# Editing a minibinder against a predicted acetyltransferase

The target is a predicted acetyltransferase from Eubacteriales, or possibly one domain of it. The binding site includes a helix running through target Q106, N109, Y110, I112, K113, K116 and L117, along with nearby F138 and residues at both ends of the chain.

Target sequence: MNITIRKVNINDLDSVAKVEAECFPQAEAAAKSSLKERIKTFPESFFVAEIDNEIIGFINGCVINGTVIYDKLYKDSTLHVPEGDYQTIFGLDVVPNYRHRGIATQLMNYMIKSSKLSGRKGIILTCKDNLIEYYEKFGYKNKGISKSVHGGAKWYDMILEFNEE

The binder has 63 residues and faces the site with a sheet of four strands.

Starting design: MKKLKKLMRNAAEVEVILLGKGKIALVFLTDSKGRYRSYTITDKKDIEEILKFAEENGFKIMR

Predicted complex (target, then binder):
Amino acid sequence: MNITIRKVNINDLDSVAKVEAECFPQAEAAAKSSLKERIKTFPESFFVAEIDNEIIGFINGCVINGTVIYDKLYKDSTLHVPEGDYQTIFGLDVVPNYRHRGIATQLMNYMIKSSKLSGRKGIILTCKDNLIEYYEKFGYKNKGISKSVHGGAKWYDMILEFNEE
Amino acid sequence: MKKLKKLMRNAAEVEVILLGKGKIALVFLTDSKGRYRSYTITDKKDIEEILKFAEENGFKIMR
């Protein structure tokens, strides 16, 4: 499998928005305007996966000093803290036609590498109950039911702490 | 592990990252055209073997 993973740029916006719409119900999918703000604000933690020069997946999230994701973060990129302690993940997207080929794992491992190189203390995300075991394979711990009601769904808070000592 | 070691020797860049107090190793390979692949290793013997190989070949290891 010959994939390229790279930092997003603003010219990717239409492709990223299309991928987001293919991956999430409308109630959960990020608005194109929010994706634009993210690309402009934290491109350093927004990576796209390409096959044959086509974007087929991405991973993104802002950085914060806390260990809990809250709903305002999804829509307000000004809450990003460039020198913060924890990398968030807002979305880990792979279009249906390319699923089950390990691309999501490649994107996640890339974000883990980027986060460690940036000196973060760990990574936090929320996920639905059927994905808890998937994230546990990377070393995430389940912190229980999230207070997030994003998209009207039930979420679980997951944390991956980098134990450098 | 023979196939992974061959890939590591042939890559333009190799990095190894340890997670979970050394219970998970990630091996990152980039070729000369910038194509990317990572491998996740959770078997204790395989992790020890890959770390020894990486040290012998001067590959970057982040613990």

All structures here are computer models, and the effects on binding are predicted from them, not measured. Each variant is compared with the baseline, the best design so far. Edits are always to the binder.

## F28L and Y36I

F28, on the second strand, rests against target N109 and K113. Y36, on the third, pairs its backbone with target I3 and lies against I5 and Y110. Can aliphatic side chains replace both rings?

The variant ranks far worse, and the model cannot place it reliably. Lost aromatic surface may be responsible, though neither edit is tested alone.

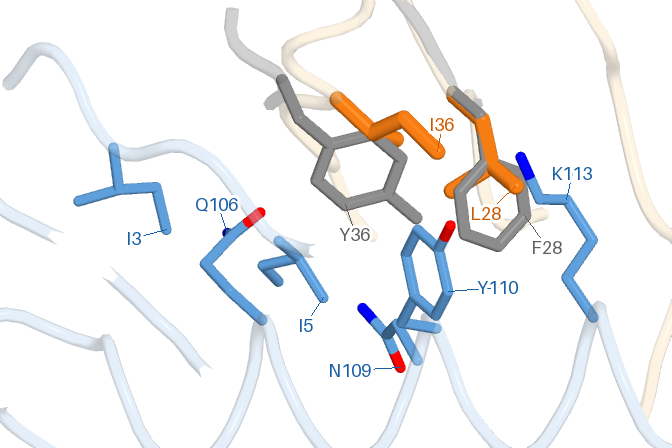
Y36I and F28L overlaid on the earlier pose near target I3, Y110 and K113, with old side chains gray, new ones orange and target residues blue. The close-ups each come from a single predicted structure, whose polar contacts are dashed; the text counts only contacts that most of the models share.

## I24T, L26P, M62D and R63L

On the second strand, I24 grazes target K137 to G139, and L26 meets N109 and I112. Near the binder's end, M62 covers target K116 and L117, while R63 brushes K116. What happens when all four change?

The modelled interaction gets much weaker, with no trustworthy pose. Proline lacks the backbone NH that a strand uses for pairing, and aspartate is a poor partner for leucine, so either could contribute.

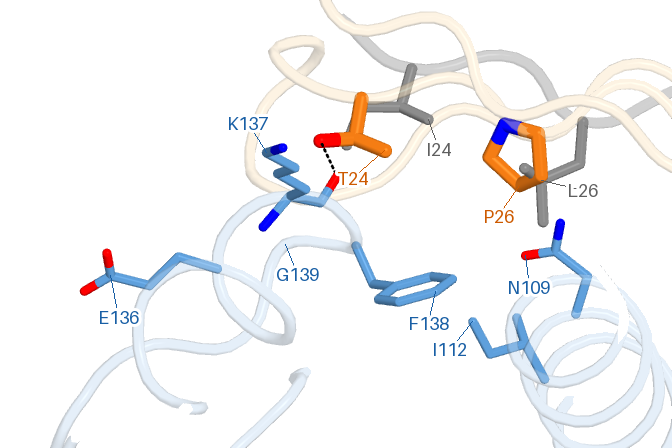
I24T and L26P near target N109, I112 and F138.

## I24M

I24 only skims target K137, F138 and G139. Does an unbranched side chain make a difference?

The edit is expected to help, and this becomes the baseline. M24 settles against target F138, and binder K21 gains contact with target E165. Methionine's length and flexibility probably let it reach a ring that isoleucine only approaches.

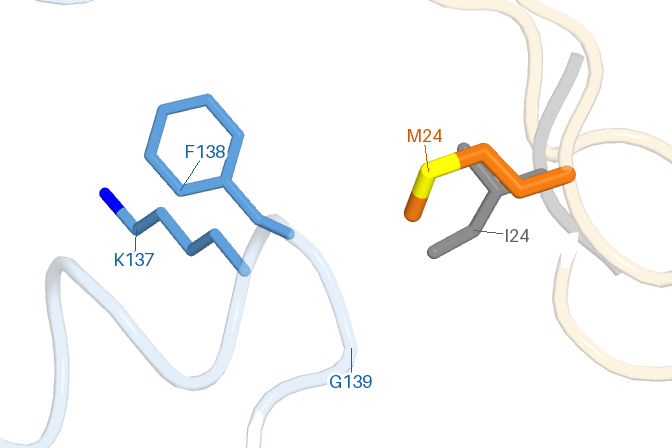
I24M beside target K137, F138 and G139.

## R37Y

R37, on the third strand, makes slight contact with target Q106. How does an aromatic ring fare here?

It ranks worse. Y37 does lie against target Q106, so closer contact is no guarantee of improvement, and the contacts leave the decline unexplained.

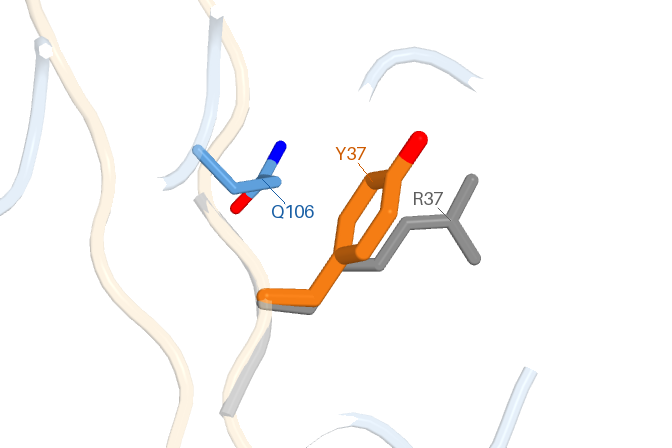
R37Y beside target Q106.

## K21I and M62Y

K21, in a loop, touches target E165 and hydrogen-bonds to its backbone. M62 spans target K116 and L117. Does replacing both matter?

The pair is predicted to be harmless but brings no gain, so the baseline stays. I21 still touches target E165 without the hydrogen bond, and Y62 keeps only L117. The lost contacts seem dispensable, unless the edits offset each other.

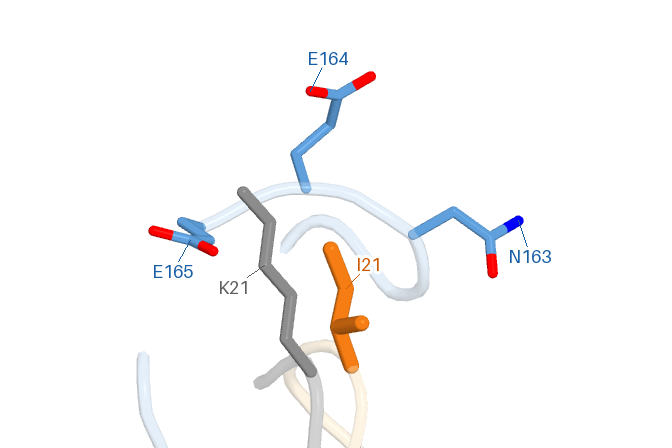
K21I near target N163, E164 and E165.

## E15F, K21H, F28G and R63F

E15, on the first strand, forms a salt bridge with target K113. K21 holds target E165, F28 covers N109 and K113, and R63 just reaches K116. Where does this redistribution of rings lead?

It is expected to hurt badly. F15 meets target K113 and L117, and F63 makes a backbone hydrogen bond to K116, but H21 merely grazes E164 and G28 has no stable contact. Glycine may leave a gap and loosen the strand, although the blame cannot be assigned.

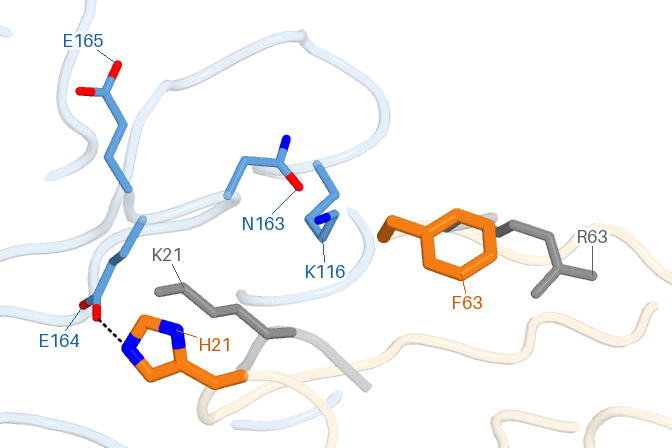
K21H and R63F near target K116, E164 and E165.

## I17A, Y36S, S38K and R63W

I17, on the first strand, leans on target K113 and K116, while R63 brushes K116. Y36 contacts target I3, I5, Q106 and Y110, and S38 hydrogen-bonds to Q106 and N109. Will the interface accept these changes in size?

The variant ranks far worse and has no convincing placement. Alanine and serine plausibly remove too much surface, while lysine may crowd the space that S38 occupied.

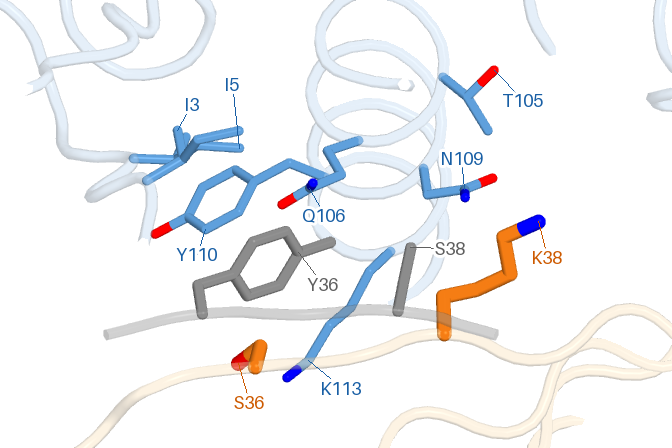
Y36S and S38K near target I5, Q106, N109 and Y110.

## I17L, L19K, S38T and M62R

L19, on the first strand, sits against target I112 and F162. I17 touches target K113 and K116, S38 bonds to Q106 and N109, and M62 covers K116 and L117. What do two conservative swaps and two positive charges do?

Together they are predicted to be very harmful, and the pose is uncertain. K19 would put charge against hydrophobic residues, and R62 would approach a target lysine. Both are plausible causes, but the milder swaps are not cleared.

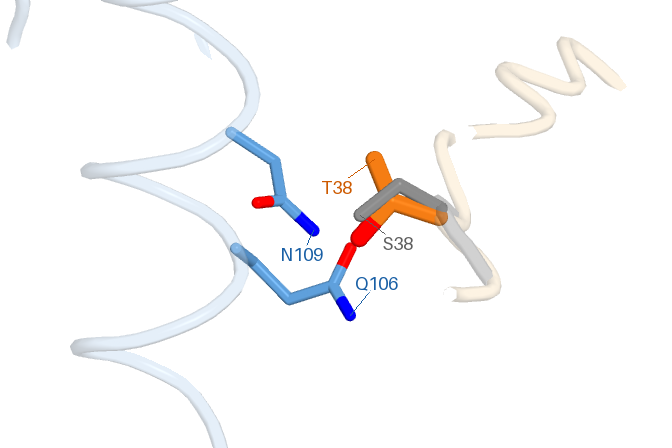
S38T overlaid on the earlier pose beside target Q106 and N109.

## E15P and S38N

E15 pairs with the charge of target K113, and S38 hydrogen-bonds to target Q106 and N109. Can proline and asparagine take over?

The modelled interaction gets weaker, and the binder sits differently. P15 has no lasting contact, while N38 now bonds to target K116. Proline may disturb the strand, or asparagine may not fit where serine did.

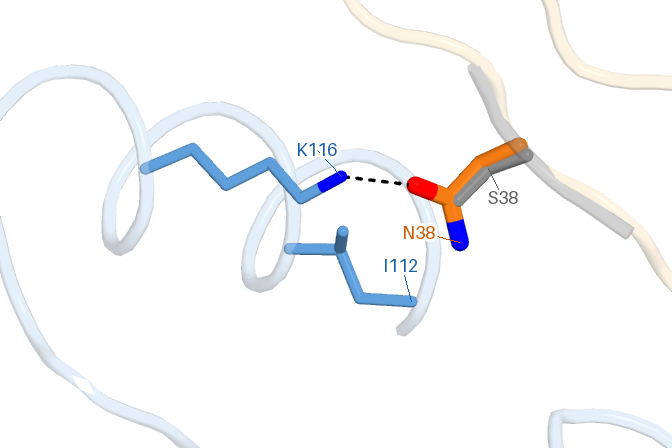
S38N near target I112 and K116, with the old binder overlaid on the new pose.

## K3E

K3 lies in the binder's first helix and has no regular contact with the target. Does reversing its charge register?

The ranking is essentially unchanged, and the baseline stays. E3 also stays out of the interface, which probably explains the indifference.

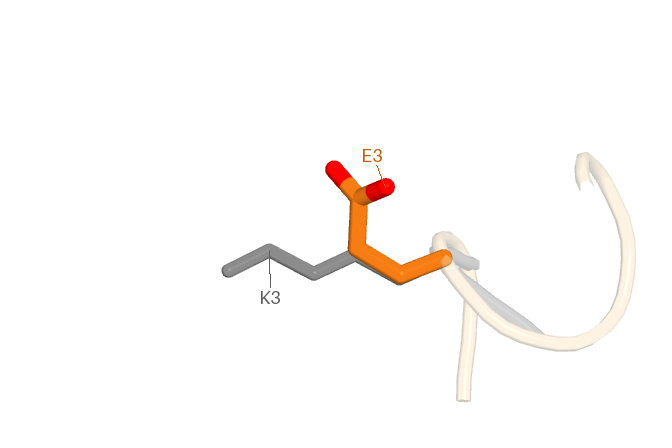
K3E, with no target residue close enough to be drawn.

## L18I and M24L

L18, on the first strand, grazes target K116, and M24 rests on target F138. Are these hydrophobic residues interchangeable with their relatives?

This variant ranks far worse. Both positions keep their contacts, but L19 loses target I112 and M62 loses K116. Altered branching may shift the sheet, weakening its fit away from the edits.

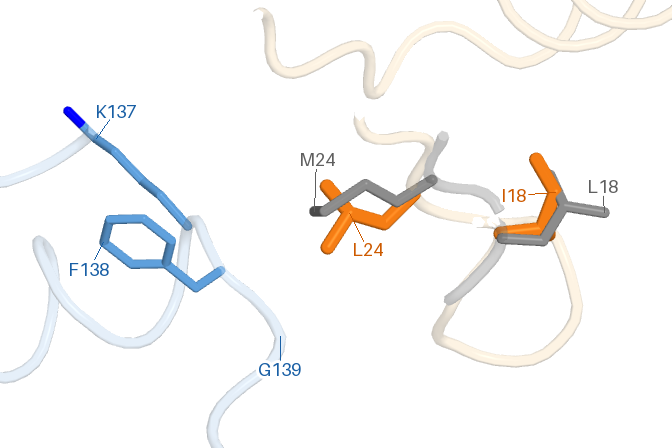
M24L and L18I, with target K137, F138 and G139.

## G34Y

G34, on the third strand, lies just within reach of target T4. What does adding a ring do?

It is expected to hurt greatly, and no dependable pose emerges. Tyrosine may crowd the target's strand, or the binder may need a backbone shape that glycine adopts more easily.

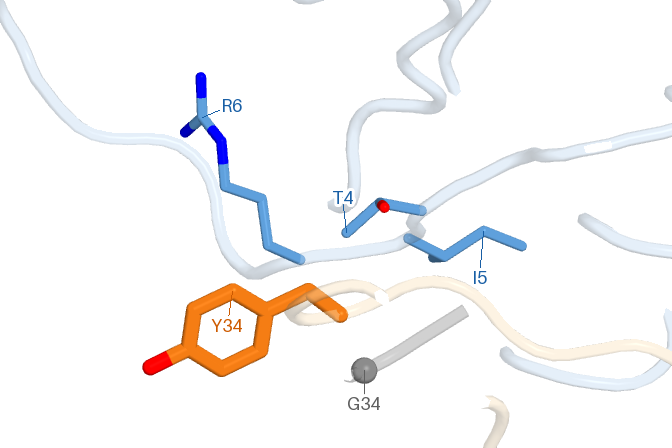
G34Y overlaid on the earlier pose near target T4, I5 and R6.

## G34K

Is flexible, charged lysine a different story at the same glycine beside target T4?

The modelled interaction again gets much weaker, with the binder's position unresolved. Two unlike side chains giving the same result suggests that space or backbone shape is the constraint.

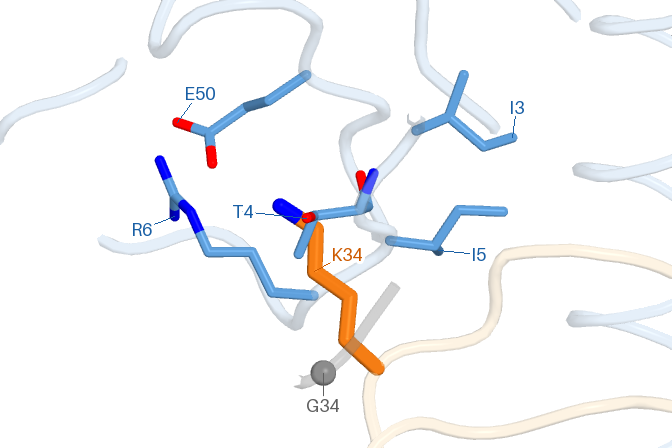
G34K overlaid on the earlier pose near target T4, R6 and E50.

## I17V, F28N, R37Y and Y39E

I17 contacts target K113 and K116, and F28 contacts N109 and K113. On the third strand, R37 skims target Q106, while Y39 has no consistent partner. How does this combination fare?

It ranks better and becomes the baseline. V17 and N28 both touch target K113, Y37 grazes Q106, and E39 makes no stable contact. L18 gains a backbone hydrogen bond to target K116 and Y36 reaches K113, while S38 loses a bond to Q106 and M62 lets go of K116.

Smaller side chains may let the sheet settle differently on the helix, but no edit can take sole credit. R37Y, unfavorable alone, is carried along with the rest.

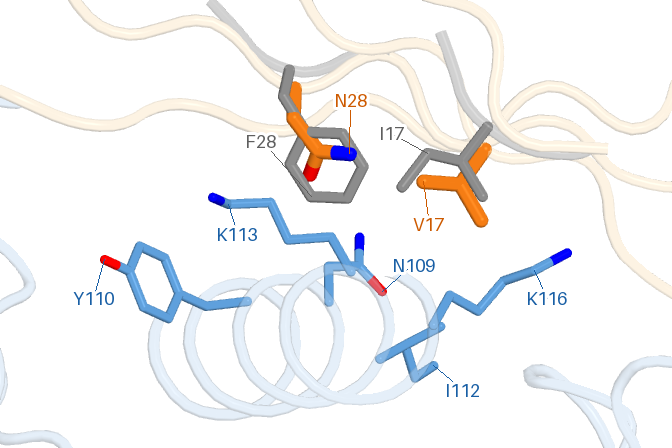
I17V and F28N near target N109, K113 and K116.

## K21L, L26Y, M62L and R63N

K21 touches target E165, and L26 meets N109 and I112. M62 now lies against target K113 and L117, and R63 makes a backbone hydrogen bond to K116. What follows from replacing all four?

The set is predicted to be very harmful. Y26 keeps the old contacts and bonds to the backbone of target F138, while L62 covers K116 and L117. However, L21 and N63 make only glancing contact, and Y36 loses target K113. With further gains at E15, L19 and S38, the contacts do not explain so large a drop.

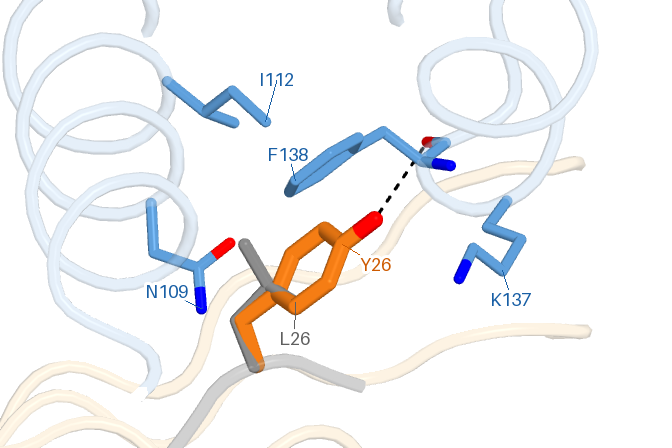
L26Y near target N109, I112 and F138.

## M24I and N28I

M24 lies on target F138, and N28 touches target K113. Does isoleucine suit these two places?

The variant ranks worse. I28 keeps target K113, but I24 retreats from F138. V17 and Y36 lose target K113 and R35 loses N2, although S38 regains its bond to Q106 and M62 returns to K116. The result fits the earlier preference for M24, though N28I may also contribute.

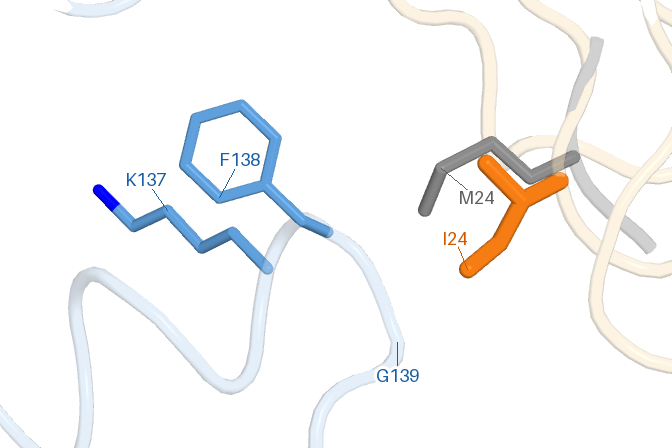
M24I beside target K137, F138 and G139.

## E15V and M62L

E15 forms a salt bridge with target K113, and M62 touches K113 and L117. What happens with compact hydrophobic residues at both?

The modelled interaction gets stronger, making this the baseline. V15 lies against target K113, and L62 covers K116 and L117. S38 recovers its bond to target Q106, while R35 loses N2 and Y36 loses K113.

Lysine's long carbon chain offers hydrophobic surface, which may be worth more here than an exposed salt bridge. The separate contributions of the edits remain unknown.

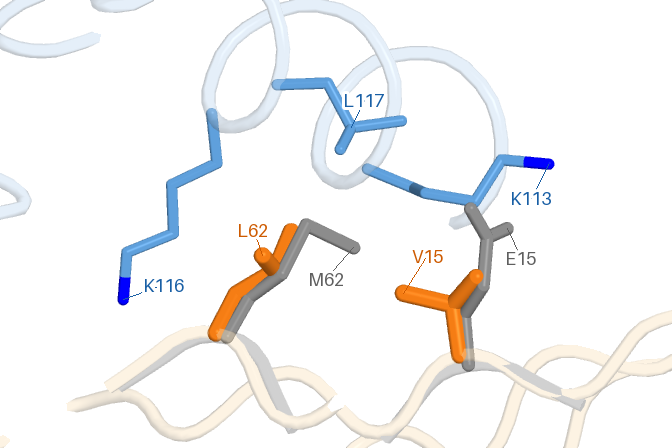
M62L and E15V near target K113, K116 and L117.

## M24I, L26F, R35K and Y37R

M24 contacts target F138, and L26 contacts N109 and I112. R35 and Y37, on the third strand, both rest against target M1. How do these swaps, including two returns to starting residues, compare?

They are expected to hurt. F26 retains the old contacts, and K35 touches target N2 and bonds to T4, but I24 and R37 only skim the target. Weaker contact with target F138 and M1 may outweigh the new bond.

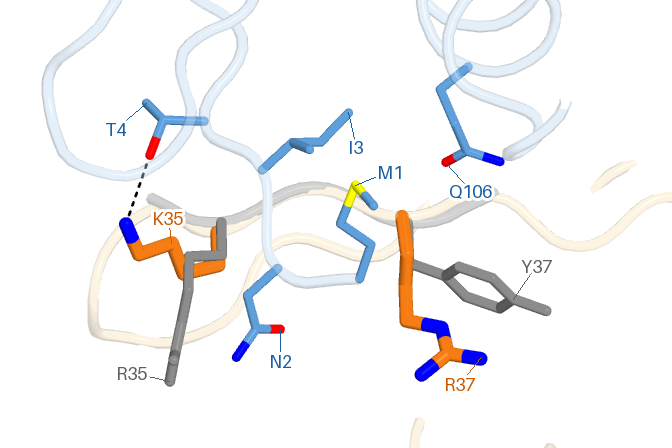
R35K and Y37R near target M1, N2, T4 and Q106.

## V17E

V17 sits against target K113 and K116. What does a negative charge do beside two lysines?

It ranks worse. E17 touches target I112 and K113, loses K116 and forms no salt bridge. The position probably faces the lysines' carbon chains, where burying a carboxylate is costly.

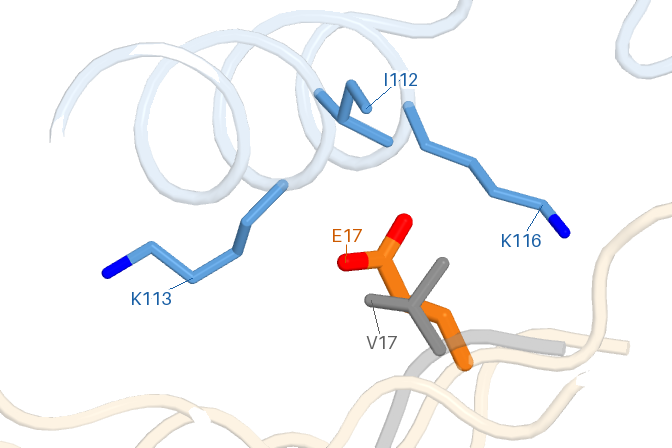
V17E near target I112, K113 and K116.

## What this target wants from a binder

The best design carries E15V, I17V, I24M, F28N, R37Y, Y39E and M62L. It ranks far better than the start, and its interface is modelled with confidence.

Final design: MKKLKKLMRNAAEVVVVLLGKGKMALVNLTDSKGRYYSETITDKKDIEEILKFAEENGFKILR

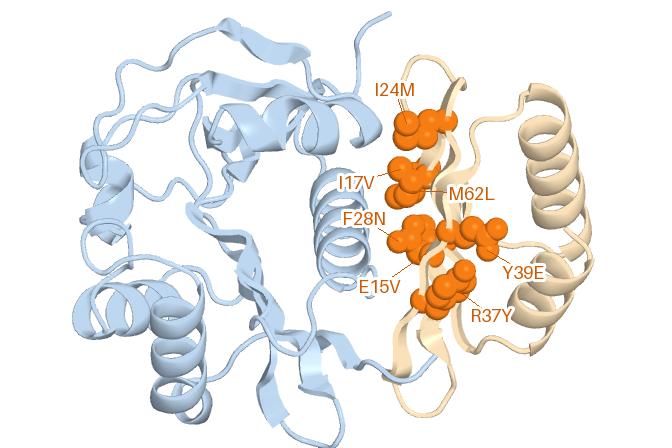
The final complex, with the target pale blue, the binder pale orange and side chains that differ from the start as orange spheres.

The predictions favor a sheet with modest hydrophobic side chains against the target's helix: binder V15, V17 and L62 along target K113, K116 and L117, with L19 and L26 around target I112. Binder M24, reaching target F138, is the one gain isolated by a single edit. Binder position 28 accepts a small polar asparagine beside target K113.

On the binder's third strand, the favored design keeps Y36 against target I3, I5 and Y110, and a small hydrogen-bonding S38 beside target Q106 and N109. Backbone hydrogen bonds from binder L18 and R63 secure target K116. Most of these preferences rest on combined edits.

The predictions argue most directly against bulky replacements for binder G34 and glutamate at binder position 17. Less directly, they disfavor proline in the contacting strands, loss of the Y36 ring, and charge at binder positions 19 and 62.